# Minibinder variants against a bacterial methyltransferase family protein

The target is a methyltransferase family protein from Bacteria, or possibly one domain of it.

Target sequence: MYDDIASLYHLIYPNWDEAIKQQADALNDVVTTLMGSAPRSILDVSCGIGTQALGLAALGHTVTASDLSAAAVDRARTEAISRGLDMTFKVADMRQCTEVHGSGFDVVLSADNSLPHLPGEDEVRIALQGFYNCLRTDGIAIVNLRDYREDEDRSSPQMLSYGFRVRGSDRYFVFQTRDWNDDVYDVAMYFVREARVGTPASVTAGLDRYYAITVERLMFLFQEVGFTHVQRLDGILHQPIVVGRRGAA

Starting binder: GINFDVDFDDEFGLNDEQKELLRDVQRFYKNAYDANQGKLDRYVRMEIMVGVIEAISRKYASKPNLTEVIELAVKLLMALLKRVEEQERELRRQ

This is the structural model for those sequences.
């Protein structure tokens, strides 16, 4: 998805700078509550265009960020430079985070429904083991994902609109479609640029796939991998947060 | 064969102007379906959505309510895709 739409993806937010600040403040509250107010070393294993990582770095944390998409990482790096943020970026698969980033981090983060990009439960287990191995003793892993429930409406196809957005002289209509097949669904994102004088209408689109792991199953996998104090937090971000701690060996 | 002229009045309650939009969606989708020889994997479906939205955007560019036109066109196209898939499955059973 990001390879086709990275330059437009922030348009899912009415105001991306406000989203960056709001999400960072919310995530920082989790970190501060669990670990105290000192700056932390944070590894974002699925940073996308940087919505969470940029804000956490702006709050004074030392942030290392990676994503599977080179285009998303390039966008996030450009944004960090323009904001005067000193951050480390890499292109990486989250399942290989230990090999790529090493260990000793205070916090490992996977936010904004990124973990469900993994194709199934076995791959989630592999990623969670990597998150565990990247943490120092008493470090925490934070995962933020959609609240997938077995009883939710999975009628197909579905359409969800973000409405109109502005970028420079251009006005976009932004929406997504979802196509369910059991516990997996395809998401297509569409950015419809309105016609204006000298510039015809156009559509930019990207396609991705999600595995709808439940919060309950994710919490079980956290425990299975060896995390302690596994808990679900609600009301902090729009979507639930699962937290686990790497305890002493 | 596949029937692209599916009546959606019960599902959507279309007025006369919106029925004209439906006819445009049906025509654009049929043309795209035929051009792809009925091969509609997830990537082709995305490309068809792009093409139909671009065609509607061009035809209806002067409308003050273009967003609402596009939203309805997308919903109609998605419903049409579902009905075409049902017909394809039924043809395979025969």
């Amino acid at each position: 998805m990001y390879d086709d739409i990275a330059s437009l993806y922030h348009l899912i937010y009415p105001n991306w700078d406000e989203a960056i600040k709001q999400q960072a403040d919310a995530l920082n509250d989790v970190v501060t509550t669990l670990m105290g107010s000192a700056p932390r070393s944070i590894l974002d294993v699925s940073c996308g265009i940087g919505t969470q990582a940029l804000g956490l770095a702006a709050l004074g944390h030392t942030v290392t960020a990676s994503d599977l998409s080179a285009a998303a990482v390039d966008r996030a790096r450009t944004e960090a430079i323009s904001r005067g943020l000193d951050m480390t970026f890499k292109v990486a698969d989250m399942r290989q985070c230990t090999e790529v980033h090493g260990s000793g981090f205070d916090v490992v983060l996977s936010a904004d429904n990124s973990l469900p990009h993994l194709p199934g439960e076995d791959e989630v287990r592999i990623a969670l083991q990597g998150f565990y191995n990247c943490l120092r003793t008493d470090g925490i892993a934070i995962v933020n994902l959609r609240d997938y429930r077995e009883d939710e409406d999975r009628s197909s196809p579905q359409m969800l609109s973000y409405g109109f957005r502005v970028r420079g002289s251009d006005r976009y209509f932004v929406f997504q479609t979802r196509d369910w097949n059991d516990d997996v669904y395809d998401v297509a994102m569409y950015f419809v640029r309105e016609a204006r004088v000298g510039t015809p209408a156009s559509v930019t689109a990207g396609l991705d796939r999600y595995y709808a792991i439940t919060v309950e199953r994710l919490m079980f996998l956290f425990q299975e991998v060896g995390f302690t104090h596994v808990q679900r937090l609600d009301g902090i971000l729009h979507q639930p947060i699962v937290v686990g701690r790497r305890g002493a060996a | 064969g596949i029937n692209f002229d599916v009546d959606f009045d019960d599902e959507f309650g279309l007025n006369d102007e919106q029925k004209e939009l439906l006819r445009d969606v049906q025509r654009f989708y049929k043309n795209a379906y035929d051009a792809n020889q009925g091969k509609l994997d997830r990537y082709v479906r995305m490309e068809i959505m792009v093409g139909v939205i671009e065609a509607i955007s061009r035809k209806y560019a002067s409308k003050p309510n273009l967003t609402e036109v596009i939203e309805l066109a997308v919903k109609l196209l998605m419903a049409l895709l579902k009905r075409v898939e049902e017909q394809e499955r039924e043809l395979r059973r025969q």

All structures and binding outcomes here are predictions, with no experimental measurements behind them.

## Helix 2 near the target's Leu207

The first design combines F8L and Y43D, and scores far below the start. Binder position 8, in a loop, has no steady target contact with either side chain. On helix 2, Tyr43 rests against the target's Leu207, which aspartate only grazes. A short, charged side chain may cover that leucine poorly, but the edits cannot be separated. Neither is kept.

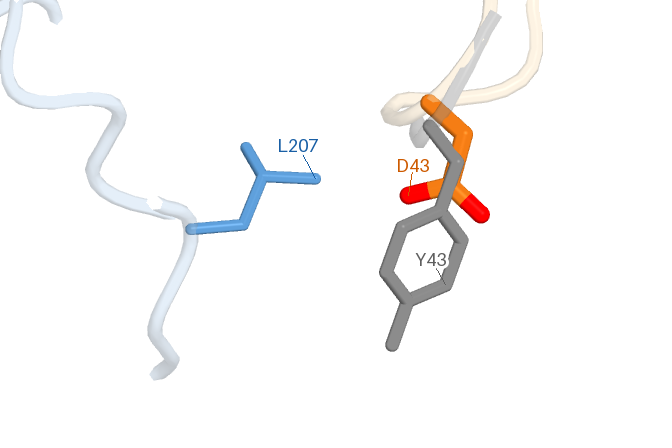
Y43D beside the target's Leu207, with the old side chain in gray, the new one in orange and the target in blue. Only one of the repeated predictions is pictured each time, with dashes for its possible hydrogen bonds; a bond that most other predictions lack is treated as absent in the text.

## Helix 3 and the neighboring face of helix 2

V74H, on helix 3, is expected to reduce affinity sharply. Histidine meets the target's Met159 and Phe175 just as valine does, but the binder's Glu54 loses its hydrogen bond to the backbone of target Val203, and its Met78 leaves target Gln158. A larger, polar ring probably fits this hydrophobic patch badly.

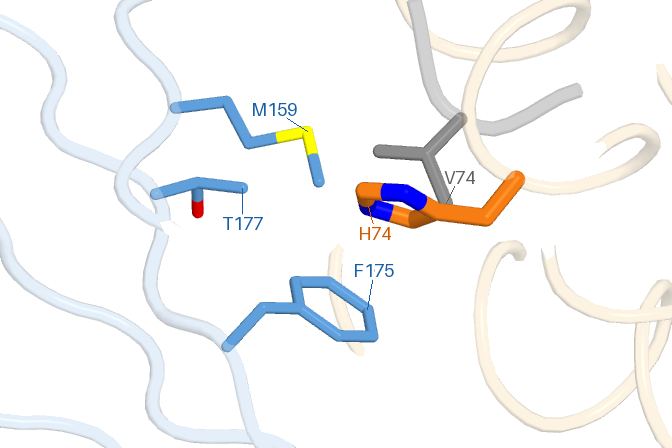
V74H with the target's Met159, Phe175 and Thr177.

With K82A, further along helix 3, the design is expected to be a weaker binder than the start. Lys82 only brushes the target's loop residues Ser156 and Pro157, whereas alanine settles against Pro157. Binder Thr67 gains a hydrogen bond to target Glu194, and binder Met78 loses target Gln158. These mixed changes do not readily explain the decline.

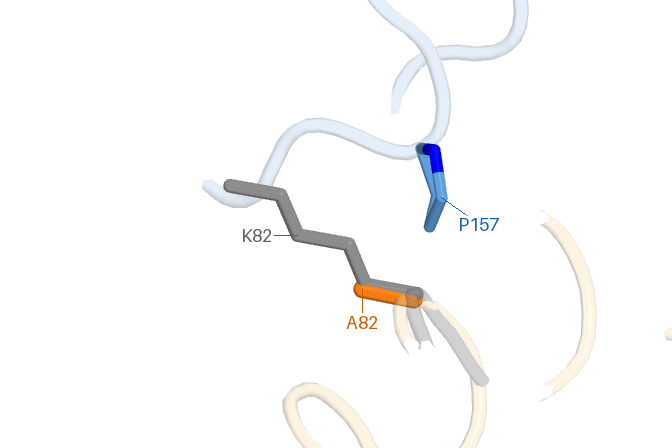
K82A near the target's Pro157, with the old binder laid onto the new pose.

Pairing M78V with K82L is predicted to diminish binding. Met78 reaches the target's Pro157, Gln158 and Thr177; valine gives these up for Met159, while the new Leu82 lies against Pro157. Contacts gained by the binder's Thr67, Glu71 and Val74 do not compensate. Valine's shorter reach is a plausible cause, though losing the lysine could also contribute.

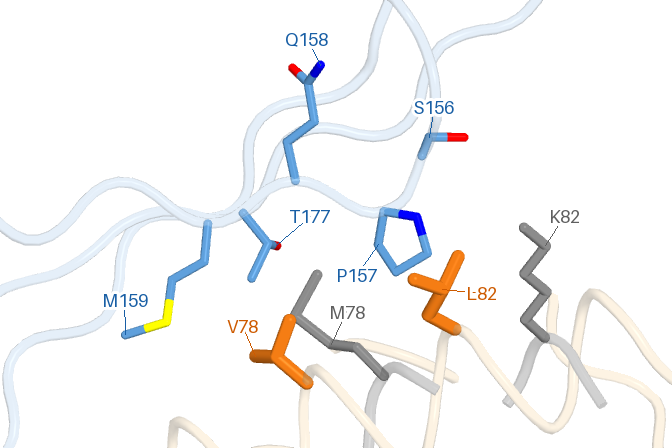
M78V and K82L with the target's Ser156, Pro157, Gln158, Met159 and Thr177.

I70K scores far below the start. Ile70, on helix 3, sits at the fringe of the target's Phe173 and Val192. Lysine makes fuller contact with Val192, while binder Met78 again loses target Gln158. The likely cost is placing a charge among hydrophobic side chains, where it would shed water with little in return.

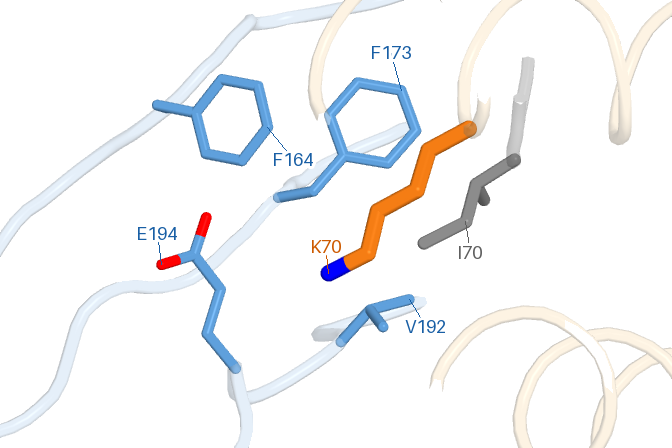
I70K among the target's Phe164, Phe173, Val192 and Glu194.

On helix 2, V50M and I53Y together are predicted to be severely damaging. Methionine keeps valine's contacts with the target's Tyr190 and Val203 and extends to Thr204 and Ala205. Tyrosine keeps isoleucine's contact with target Phe175 but trades Val192 and Val203 for Tyr190. Both edits add bulk, which may keep the helix from seating against the target's strands; either could be responsible.

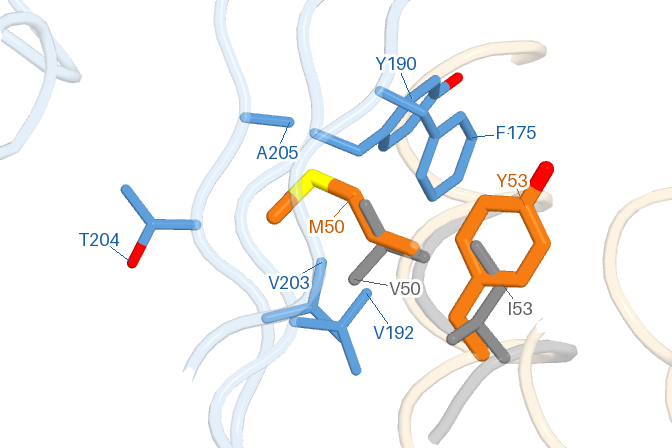
V50M and I53Y with the target's Phe175, Tyr190, Val192 and Val203 to Ala205.

Back on helix 3, I70L with E71H is predicted to be tolerated, scoring about level with the start. Leucine, like isoleucine, only skims the target's Phe173 and Val192. Histidine retains glutamate's contact with target Phe173 but not Met159, and binder Leu66 gains target Glu194. Set beside I70K, this suggests that position 70 accepts a new shape more readily than a charge. The pair is not carried forward.

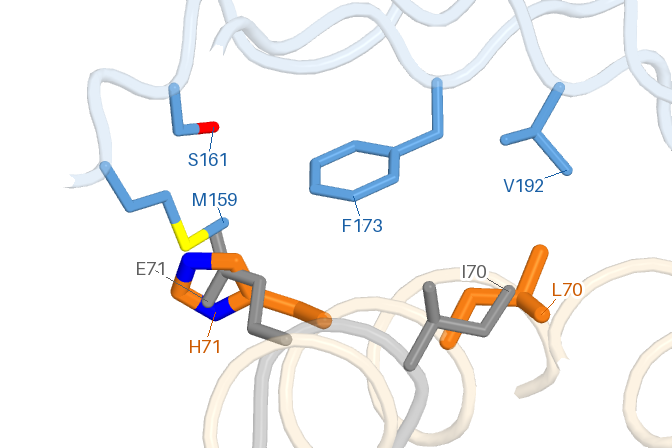
I70L and E71H with the target's Met159, Ser161, Phe173 and Val192.

K82E is expected to reduce affinity. Glutamate lies more firmly against the target's Pro157 than lysine does, with no contact changes elsewhere. Alanine, leucine and glutamate here all appear in designs scoring below the start, so lysine's positive charge may matter, although the contacts reveal no acidic partner.

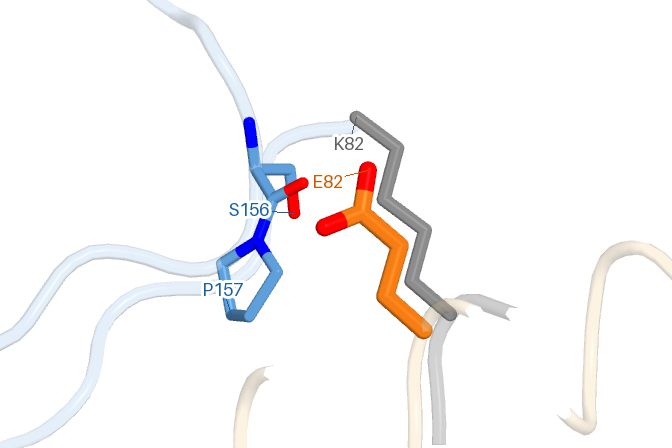
K82E beside the target's Ser156 and Pro157.

## Along helix 2 and around the target's Asp186

The design carrying R42W and E71M scores far below the start, which is still the best design so far. Beforehand, Arg42 on helix 2 forms a salt bridge with the target's Asp186 and touches Leu207 and the like-charged Arg209, while binder Glu71 meets target Met159 and Phe173. The edited binder cannot be placed reliably, so its contacts are unknown. Tryptophan cannot form that salt bridge, but this alone does not establish the cause.

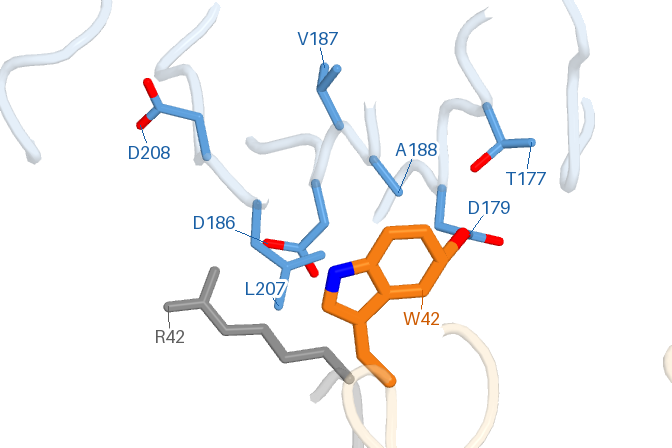
R42W with target residues including Asp179, Asp186 and Leu207.

V52L, also on helix 2, is expected to enhance affinity. Neither valine nor leucine makes steady contact with the target, and the only interface change is the loss of the hydrogen bond from binder Glu54 to target Val203. The contacts do not explain the gain. Leucine may act within the binder, since it generally suits a helix better than valine does. This becomes the best design so far.

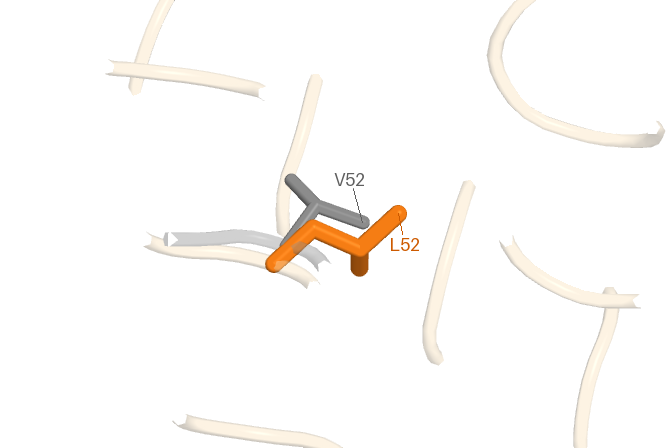
V52L, with no target residue close enough to be drawn.

Added to the V52L design, R42H leaves predicted binding about unchanged and is not kept. Histidine gives up arginine's salt bridge to the target's Asp186, yet still touches Asp186 and Leu207 and adds a hydrogen bond to Asp179. The like-charge pairing with target Arg209 disappears, and binder Met78 gains target Met159. These changes may balance, so the salt bridge appears replaceable.

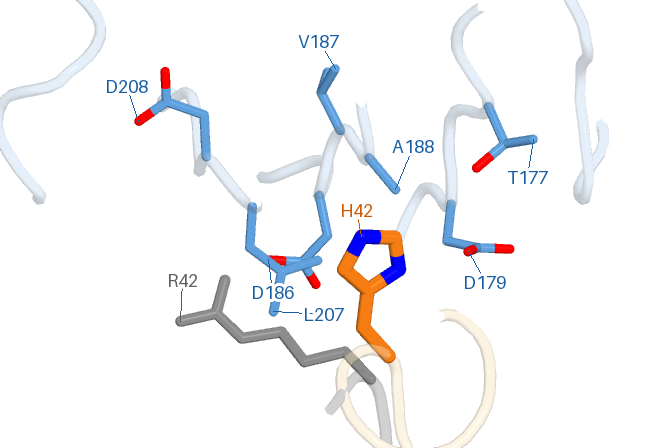
R42H with target residues including Asp179, Asp186 and Leu207.

Y43L plus M49L is expected to give a much weaker binder than the best design so far. Leu43 preserves tyrosine's contact with the target's Leu207. Met49, also on helix 2, spans the target's Phe175 and Tyr190, but leucine reaches only Tyr190. Flexible methionine may fit these aromatic rings better, though its contribution is not isolated.

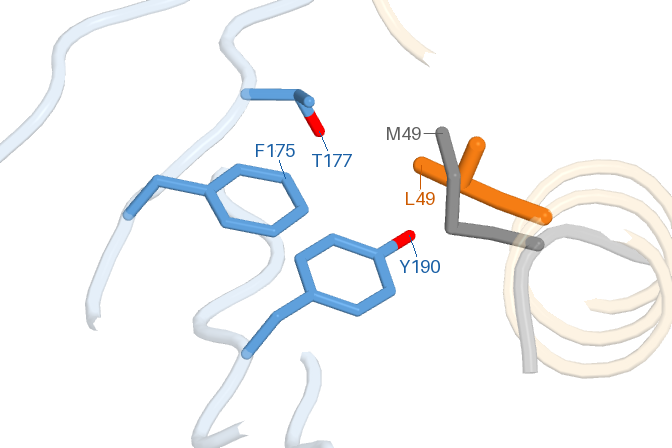
M49L with the target's Phe175, Thr177 and Tyr190.

## Both helices across the target's strands

Together, M46F and L81R are predicted to boost binding over the V52L design. On helix 2, phenylalanine keeps methionine's contacts with the target's Tyr190, Ala205, Gly206 and Leu207, and adds Ala188. On helix 3, Leu81 has no steady target contact, whereas arginine reaches Pro157 and forms a salt bridge with Asp179. The binder's Arg45, Thr67 and Glu68 gain target Asp179, Glu194 and Phe164 respectively, while its Val50 loses target Val203. The charge pair, the broader ring or both may help, and both edits are carried forward.

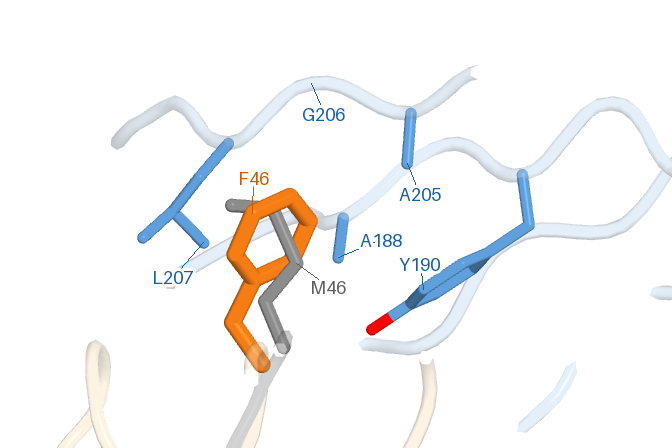
M46F with the target's Ala188, Tyr190, Ala205, Gly206 and Leu207.

The next design, F46M with T67L, scores above the best design so far and replaces it. Restoring methionine gives up target Ala188. Thr67, on helix 3, hydrogen-bonds to the target's Arg171 and touches Glu194; leucine forgoes the hydrogen bond and nestles among Phe164, Arg171, Tyr172, Phe173, Val192 and Glu194. Binder Val50 regains target Val203, and binder Arg42 loses its packing against target Arg209. Filling a largely hydrophobic patch with leucine is a plausible explanation, but the return to methionine may contribute too.

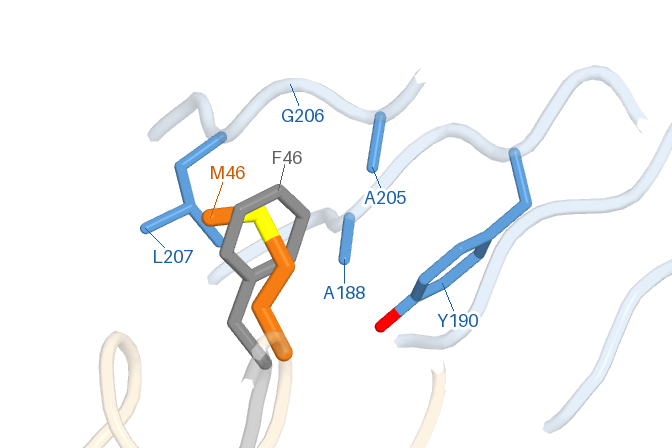
F46M with the target's Ala188, Tyr190, Ala205, Gly206 and Leu207.

N31D with Y43E is predicted to be roughly neutral, and neither edit is kept. Position 31, on helix 1, has no steady target contact before or after. Glutamate at 43 lies against the target's Leu207 as tyrosine does, presumably through its methylene groups. Position 43 can therefore accept a negative charge and do without a ring, at least in this background.

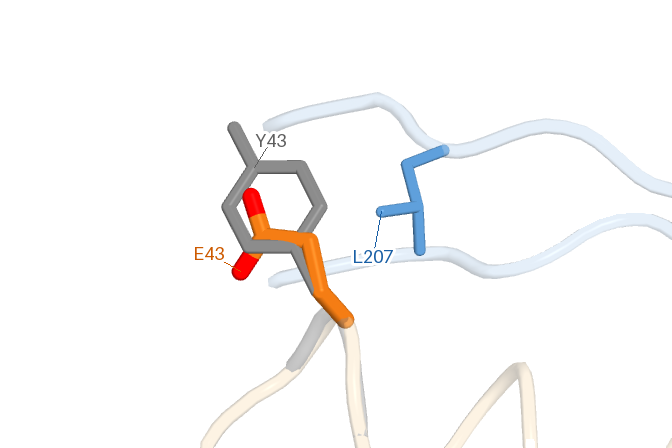
Y43E beside the target's Leu207.

## The whole interface

The best design overall carries V52L, T67L and L81R. It scores far above the start, and its interface is predicted with confidence.

Final binder: GINFDVDFDDEFGLNDEQKELLRDVQRFYKNAYDANQGKLDRYVRMEIMVGLIEAISRKYASKPNLLEVIELAVKLLMALRKRVEEQERELRRQ

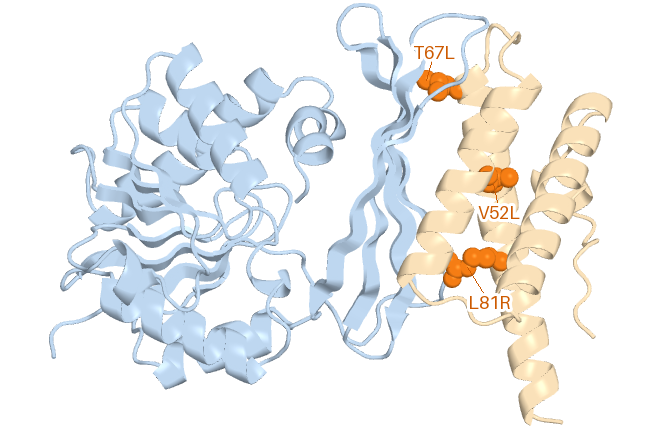
The final complex, with the target in pale blue, the binder in pale orange and the side chains changed by V52L, T67L and L81R as orange spheres.

The predictions favor a binder that lays medium-sized hydrophobic side chains across the target's strands. From helix 2, Met46, Met49, Val50 and Ile53 cover the target's Phe175, Tyr190, Val192, Val203 and Leu207. From helix 3, Leu67 and Ile70 meet the target patch around Phe173 and Val192, while Val74 and the longer Met78 cover the region around target Met159. Away from the interface, leucine is preferred to valine at binder position 52.

Complementary charges border this core. The binder's Arg42, Arg45 and Arg81 face the target's Asp179 and Asp186, and its Glu68 pairs with target Arg171. Histidine also serves at binder position 42, and lysine is the favored residue among those tried at 82.

The predictions argue against lysine at binder position 70 and a bulky polar ring at 74. They also disfavor enlarging positions 50 and 53 together, or shortening the methionines at 49 and 78, although these last warnings rest on paired edits.